Biochemist: An arginine stands out on one helix of our target, a bacterial DUF3088 domain-containing protein, in a site that also holds phenylalanines, alanines and glutamates. The binder is a nanobody, numbered sequentially rather than by an antibody scheme.

The target sequence is: MAAKDRLFVLDIDYADPAFAPRRFYCKDSVTVEGLLALFPERAGHIELVRVPWPRPRAAVVEALGEANQNLPALAFAEGGFANDIEAVLAALHTRHGFPERHP

The starting nanobody is: QVQLQESGGGLVQPGGSLRLSCAASGSDFSRAMVGWYRQPPGKQREWVATIFSERVFTYADSVKGRFAISRDNAKNTVYLQMNDLKPEDTAVYYCNAVRLGEQSWGQGTQVTVSS

Computed backbone of the complex, before any changes:
Amino acid sequence: MAAKDRLFVLDIDYADPAFAPRRFYCKDSVTVEGLLALFPERAGHIELVRVPWPRPRAAVVEALGEANQNLPALAFAEGGFANDIEAVLAALHTRHGFPERHP
Amino acid sequence: QVQLQESGGGLVQPGGSLRLSCAASGSDFSRAMVGWYRQPPGKQREWVATIFSERVFTYADSVKGRFAISRDNAKNTVYLQMNDLKPEDTAVYYCNAVRLGEQSWGQGTQVTVSS
Repeated sequence: MAAKDRLFVLDIDYADPAFAPRRFYCKDSVTVEGLLALFPERAGHIELVRVPWPRPRAAVVEALGEANQNLPALAFAEGGFANDIEAVLAALHTRHGFPERHP
Repeated sequence: QVQLQESGGGLVQPGGSLRLSCAASGSDFSRAMVGWYRQPPGKQREWVATIFSERVFTYADSVKGRFAISRDNAKNTVYLQMNDLKPEDTAVYYCNAVRLGEQSWGQGTQVTVSS
């Protein structure tokens, strides 16, 4: 079975001890997870991995290295990754057929 | 189907530079995600760099600061500028294009950095 691309996102609704008791979401993680939710046939080709906010983000470190923990990130089955939101959205479009973000 | 042809490889001294080209024929290359990969002697293929647009690209940690990926959509070509070359950069370099969910690979170009 061929390996899938893996999409790492921050869990929705997390705390940051510096801002207790406030709760947050990552705007970019919500955006990409929203695309997966709205296009389930396309999403079926991607392994979604939800990651707790605190660093170190072990699953991300193992896959992309300690220097590359910014999320969301898309790890390609053939090697390489995108972890800038513009690159992630572009890769979702070109690799998996999701619509482009309206400019 | 996009067809890809790499060029620009050769023999170079350590510390030298080369520019690789990945030229495409066929459909709209400007909308493709293009990556460079390399296969060192006796090792598995490894990722080098990917370009998503003229201004959006990523690099493997081992080449950051030394290699630069760019594209010229008018020429349907992606470049890899390789500076400060080291013996460990010796490999066959391949380009890969992904568009509409389909991948195309070039035939490869040999880069040899003599020790």

How do they meet?

Structural biologist: The nanobody's CDR3 runs past target Thr94 and that arginine, Arg95, which Met33 in CDR1 also touches. CDR2 covers target Phe76 and nearby alanines, while framework residues Tyr37 and Trp47 lie along target Glu78 to Phe81. Every structure and change in binding here is computed rather than measured.

Biochemist: What happens with the nanobody edit arginine 31 to asparagine, in CDR1?

Structural biologist: The mutant ranks about level with the start, which remains the running best. Arg31 forms a salt bridge with target Glu100, whereas asparagine only grazes target Thr94. That bridge appears dispensable.

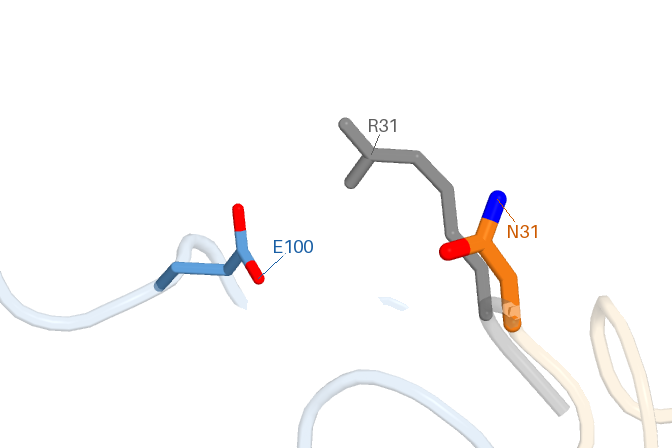
Arginine 31 to asparagine near target Glu100, with the old side chain gray, the new one orange and target residues blue. Dashes in these pictures mark polar contacts in a single prediction; only those that persist from model to model count as bonds in the text.

Biochemist: And glutamine 103 to lysine, in CDR3?

Structural biologist: It is expected neither to help nor to hurt. A hydrogen bond to target Glu78 becomes a salt bridge, and binder Trp105 also settles against that glutamate. But the lysine sits near positively charged target Arg95, so attraction and repulsion may cancel.

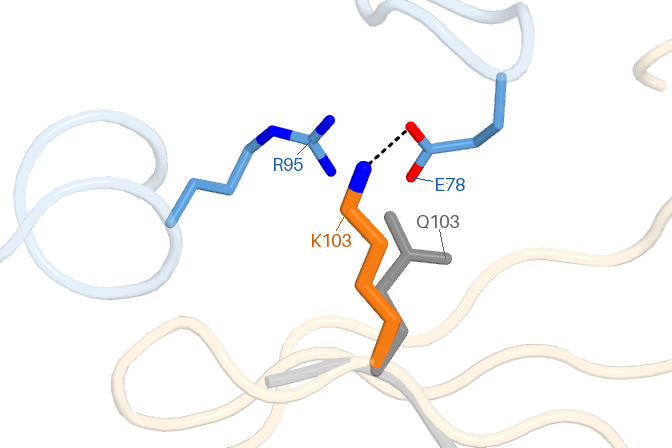
Glutamine 103 to lysine, with target Glu78 and Arg95.

Biochemist: What about serine 53 to threonine, in CDR2?

Structural biologist: The ranking hardly moves. Neither side chain keeps a lasting contact with the target, so the added methyl group seems to have nothing to rest on.

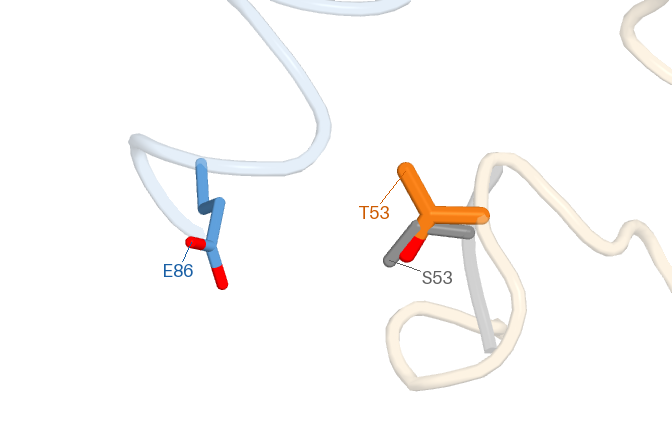
Serine 53 to threonine, with target Glu86.

Biochemist: How does threonine 58 to tyrosine fare, also in CDR2?

Structural biologist: It ranks lower. Thr58 hydrogen-bonds to the backbone of target Phe81. Tyrosine instead reaches the backbone of target Asn83 and Asp84, lying against Phe81, Ala82 and Ala87. Meanwhile binder Met33 loses target Ala91, and binder Val56 loses target Glu86. The larger ring may make its contacts at the expense of the surrounding fit.

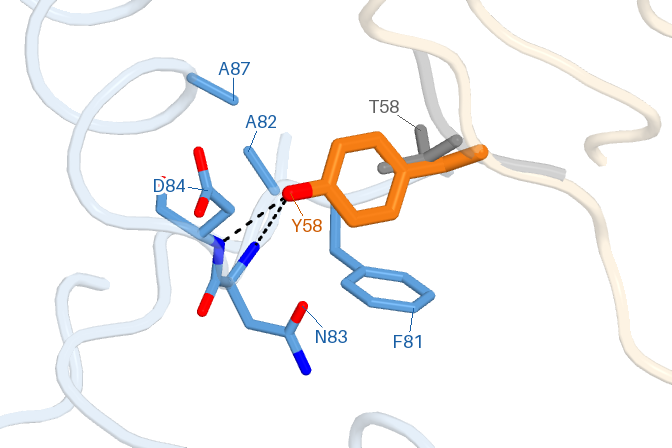
Threonine 58 to tyrosine, with target Phe81 through Asp84 and Ala87.

Biochemist: Back in CDR3, what does glutamine 103 to tyrosine do?

Structural biologist: This mutant roughly ties with the running best. Tyrosine keeps the hydrogen bond to target Glu78 and adds one to Arg95. Binder Gly101 shifts its backbone bond from target Thr94 to Arg95, and binder Arg31 loses its salt bridge, with no net predicted gain.

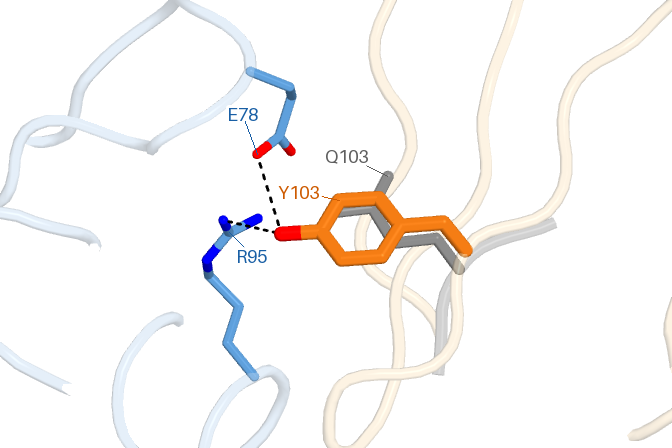
Glutamine 103 to tyrosine, with target Glu78 and Arg95.

Biochemist: And glutamine 103 to arginine?

Structural biologist: That is expected to hurt. A salt bridge replaces the hydrogen bond to target Glu78, but lysine makes that bridge too, without a penalty. The contacts don't explain the difference.

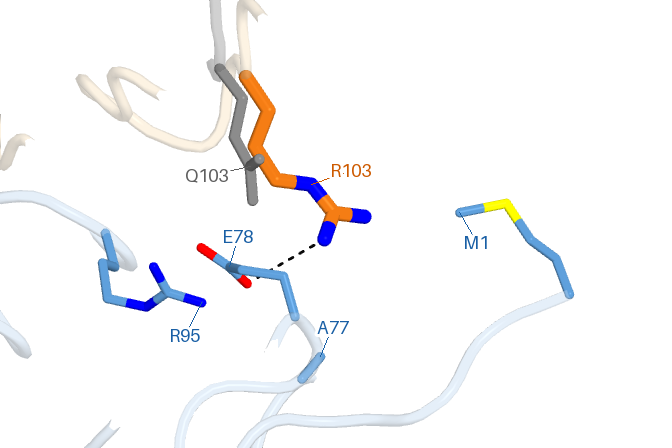
Glutamine 103 to arginine, with target Ala77, Glu78 and Arg95.

Biochemist: What comes of threonine 50 to arginine, in CDR2?

Structural biologist: It ranks far lower. Thr50 just brushes target Phe76, and with arginine the complex cannot be placed reliably, so there are no new contacts to interpret. Plausibly a long, charged side chain cannot be accommodated beside that hydrophobic ring.

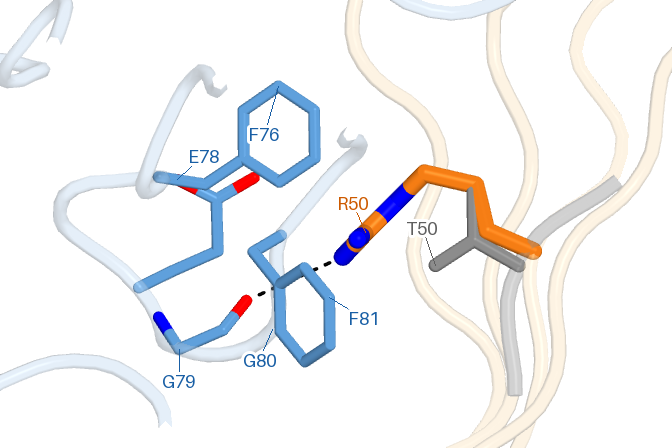
Threonine 50 to arginine, with target Phe76 and Glu78 through Phe81.

Biochemist: What about leucine 100 to glycine, in CDR3?

Structural biologist: Predicted binding is about unchanged. Binder Leu100 makes a backbone-to-backbone hydrogen bond with target Thr94. Glycine only skims that residue, but binder Val98 gains contact with it, which may compensate. The leucine side chain seems to contribute little.

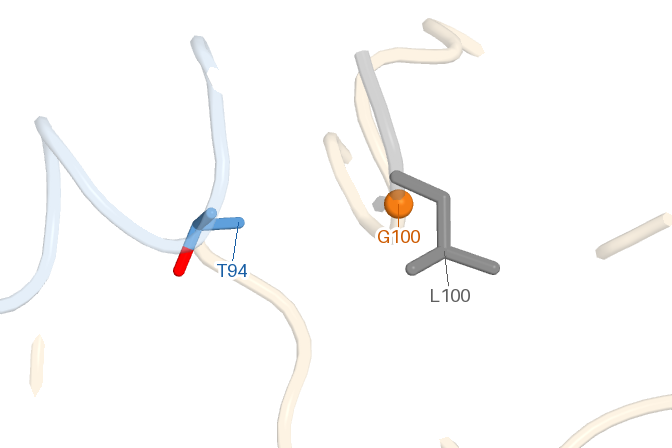
Leucine 100 to glycine, with target Thr94.

Biochemist: And leucine 100 to threonine?

Structural biologist: This one ranks lower. Position 100 keeps its backbone bond to target Thr94, but neighbouring binder Gly101 loses its own and gains no replacement. Unlike leucine or glycine, threonine branches close to the backbone, which might distort the loop.

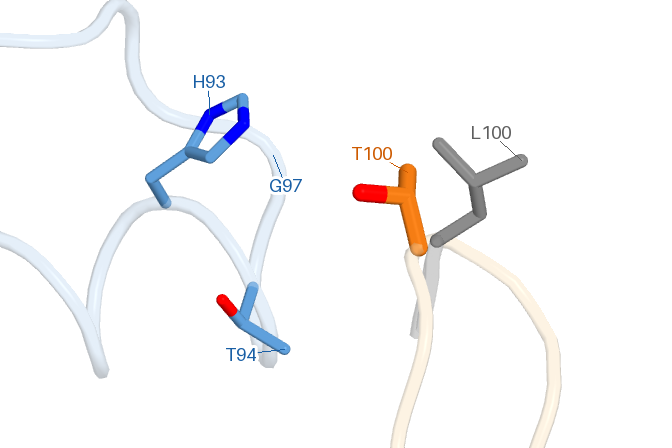
Leucine 100 to threonine, with target His93, Thr94 and Gly97.

Biochemist: How about serine 53 to histidine, in CDR2?

Structural biologist: It ranks much the same, so the start is still the running best. Like serine and threonine, histidine finds no stable partner on the target. Binder Met33 loses touch with target Ala91 at no apparent cost.

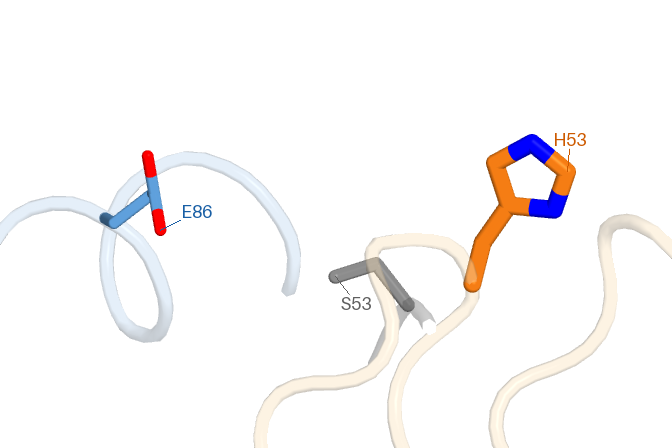
Serine 53 to histidine, with target Glu86.

Biochemist: What does methionine 33 to glutamate do, in CDR1?

Structural biologist: It ranks higher and becomes the running best. Methionine rests against target Phe76, Ala91 and Arg95. Glutamate stays against Arg95 and forms a salt bridge with it, which probably outweighs the like charge of nearby target Glu78.

The surroundings adjust too. Binder Thr50 now meets target Phe76, and binder Thr58 takes over target Ala82 from binder Phe52. The backbone bond of binder Gly101 moves from target Thr94 to Arg95, and binder Arg31 gives up its bridge.

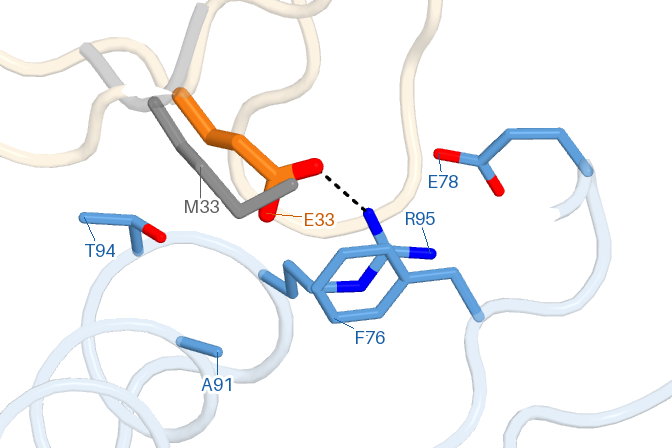
Methionine 33 to glutamate, with target Phe76, Glu78, Ala91, Thr94 and Arg95.

Biochemist: With Glu33 carried forward, what about arginine 99 to glycine, in CDR3?

Structural biologist: The edit is expected to hurt. Either residue only grazes target Thr94, and the changes lie elsewhere. Despite some gains, including binder Glu33 against target Phe76, binder Thr50 loses that ring and binder Phe52 leaves target Ala90 and Ala91. A more flexible loop may change how the nanobody sits on the helix.

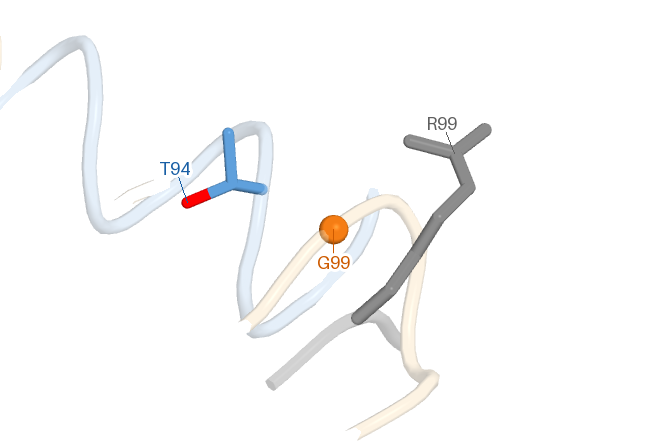
Arginine 99 to glycine, with target Thr94.

Biochemist: And glycine 101 to arginine, in the same loop?

Structural biologist: That is expected to help, and it joins Glu33 in the running best. The backbone bond to target Arg95 survives, while the new side chain lies against target His45 and His96. The benefit likely comes from covering surface that glycine cannot reach, since no new salt bridge appears.

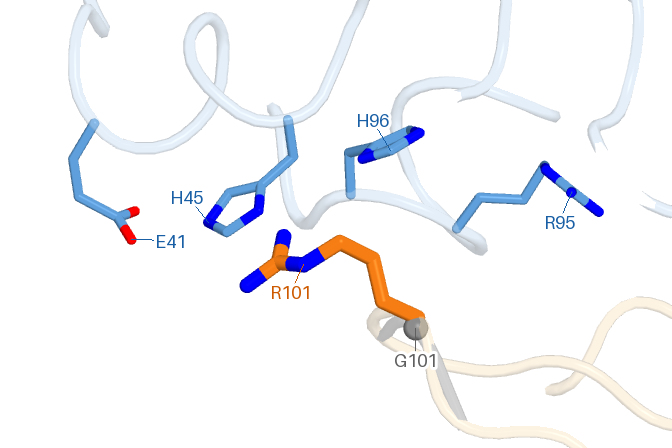
Glycine 101 to arginine, with target Glu41, His45, Arg95 and His96.

Biochemist: How does asparagine 96 to tyrosine fare, at the base of CDR3?

Structural biologist: It ranks lower than the running best. Both residues scarcely reach target Glu78, and binder Arg101 even gains a hydrogen bond to target His96. The contacts leave this drop unexplained.

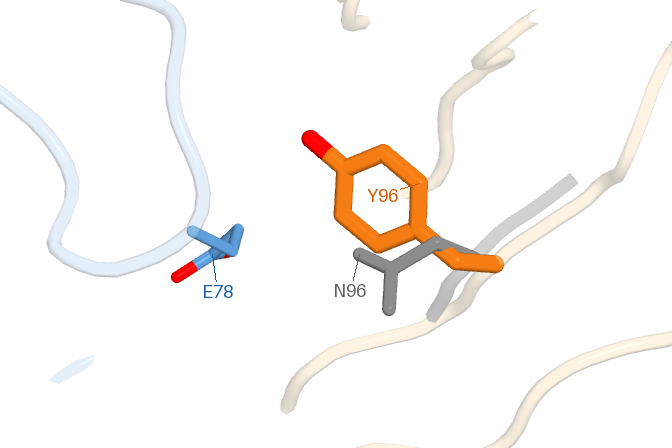
Asparagine 96 to tyrosine, with target Glu78.

Biochemist: What about arginine 99 to tryptophan?

Structural biologist: The mutant ranks higher and is the new running best. Arginine only brushes target Thr94 and Arg95, whereas tryptophan rests on Thr94. Binder Glu33 gains a hydrogen bond to that threonine and binder Gln103 one to target Glu78, though binder Leu100 loses a backbone bond to target Arg95. The broad, rigid ring may seat the loop against the helix, which would also fit glycine's lower ranking here.

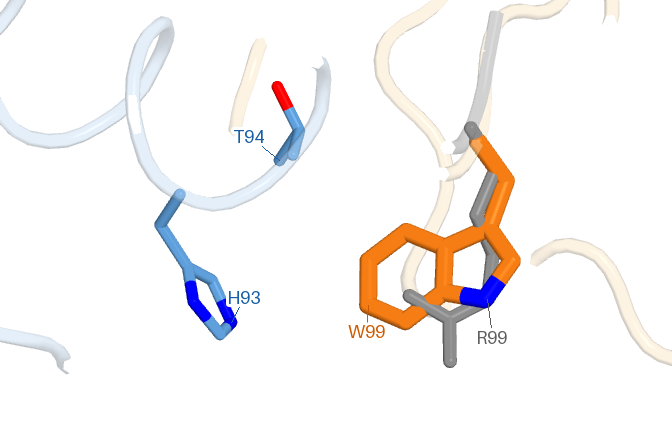
Arginine 99 to tryptophan, with target His93 and Thr94.

Biochemist: With Glu33, Trp99 and Arg101 in the nanobody, what does threonine 58 to tyrosine do?

Structural biologist: Here it ranks far lower. Tyrosine again trades the backbone bond at target Phe81 for bonds at Asn83 and Asp84. Binder Glu33 and Gln103 lose their hydrogen bonds to target Thr94 and Glu78, and binder Thr50 comes off target Phe76. In both backgrounds, bulk here seems to unsettle other parts of the interface.

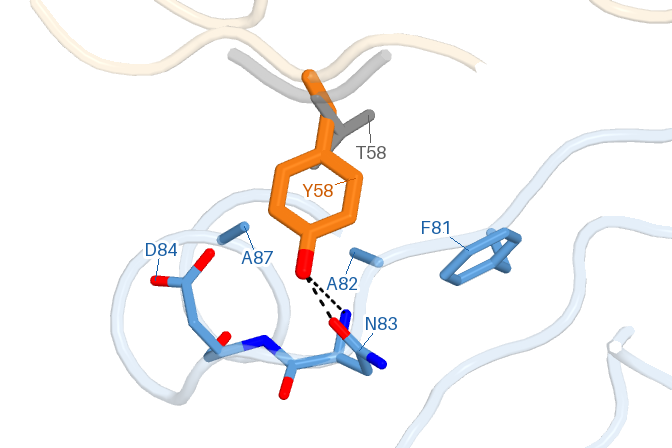
Threonine 58 to tyrosine, beside target Phe81, Ala82, Asn83, Asp84 and Ala87.

Biochemist: And valine 56 to glutamine, in CDR2?

Structural biologist: It is expected to hurt a great deal. Glutamine touches target Glu86 and Ala87, just as valine does, but other contacts rearrange. Binder Phe52 shifts from target Ala90 to Ala82, and binder Glu33 loses its bond to target Thr94 while replacing binder Thr50 against target Phe76. A compact, nonpolar side chain probably suits this spot better than a long, polar one.

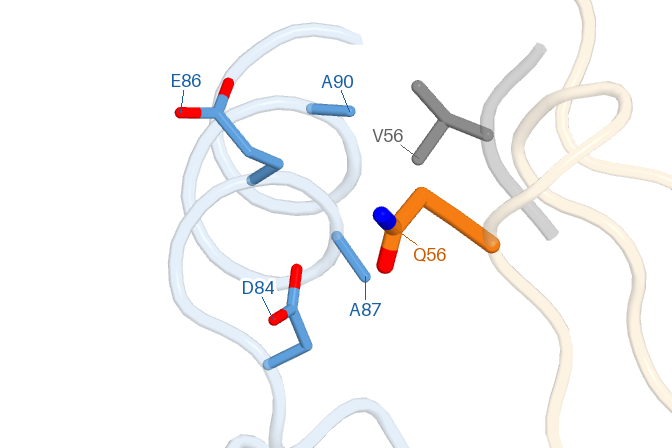
Valine 56 to glutamine, with target Asp84, Glu86, Ala87 and Ala90.

Biochemist: What of valine 56 to histidine?

Structural biologist: It ranks lower. Histidine keeps target Glu86 but cedes Ala87 to binder Phe52. Binder Glu33 again loses its bond to target Thr94, and binder Trp105 leaves target Glu78. This too suggests that a larger, more polar residue fits poorly.

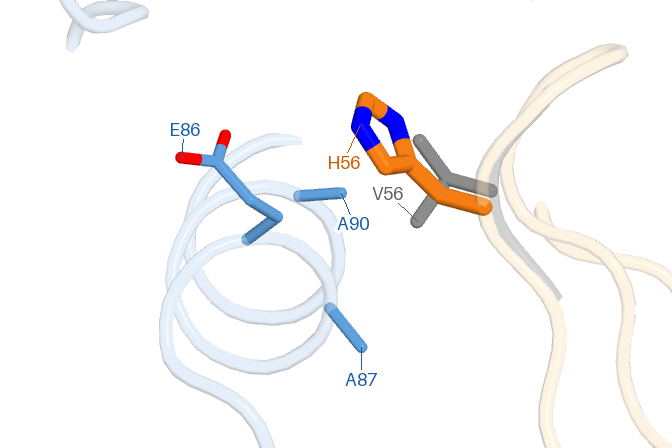
Valine 56 to histidine, with target Glu86, Ala87 and Ala90.

Biochemist: And arginine 31 to lysine, in CDR1?

Structural biologist: The ranking stays about level, so the running best keeps arginine. Both side chains merely skim target Thr94. Binder Thr58 loses its hydrogen bond to target Phe81, which suggests that losing this bond is not enough to explain tyrosine's penalty at 58.

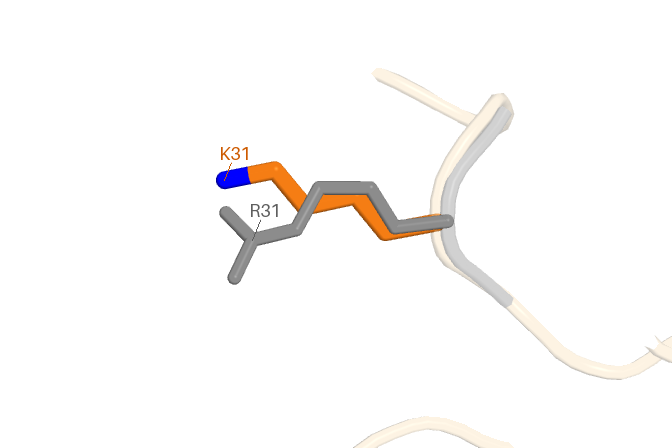
Arginine 31 to lysine, with no target residue near enough to be drawn.

Biochemist: Which design is best overall?

Structural biologist: The one combining methionine 33 to glutamate, arginine 99 to tryptophan and glycine 101 to arginine. It ranks far higher than the start, and its interface is predicted with confidence.

Its sequence is: QVQLQESGGGLVQPGGSLRLSCAASGSDFSRAEVGWYRQPPGKQREWVATIFSERVFTYADSVKGRFAISRDNAKNTVYLQMNDLKPEDTAVYYCNAVWLREQSWGQGTQVTVSS

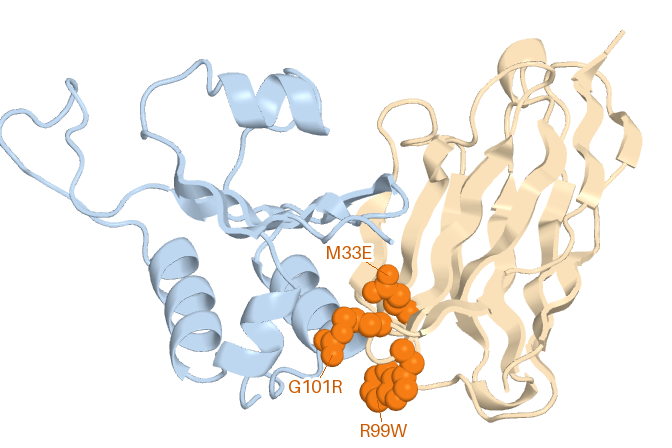
The whole final complex, with the target pale blue, the binder pale orange and the side chains that differ from the start as orange spheres.

Biochemist: So what does this target want from a binder?

Structural biologist: The predictions favor building around target Thr94 and Arg95. That means a glutamate at binder position 33 to pair with the arginine, a broad aromatic at 99 to cover the threonine, and CDR3 backbone hydrogen bonds to both. A long side chain at 101, here arginine, extends the interface to target His45 and His96.

They also favor keeping the binder's CDR2 contacts compact: Thr50 against target Phe76, Val56 against target Glu86 and Ala87, and Thr58 beside target Phe81 and Ala82. Binder Tyr37, Trp47 and Phe52 supply aromatic packing in the model, though no mutant tests them. Binder positions 31 and 53 tolerate the edits tried, and 103 accepts glutamine, lysine or tyrosine beside target Glu78.

In the binder, the predictions argue against larger residues at 50, 56 and 58, tyrosine at 96, glycine at 99, threonine at 100 and arginine at 103. An added salt bridge or hydrogen bond is not enough to raise predicted binding, so each edit is best judged by how the whole interface fits afterwards.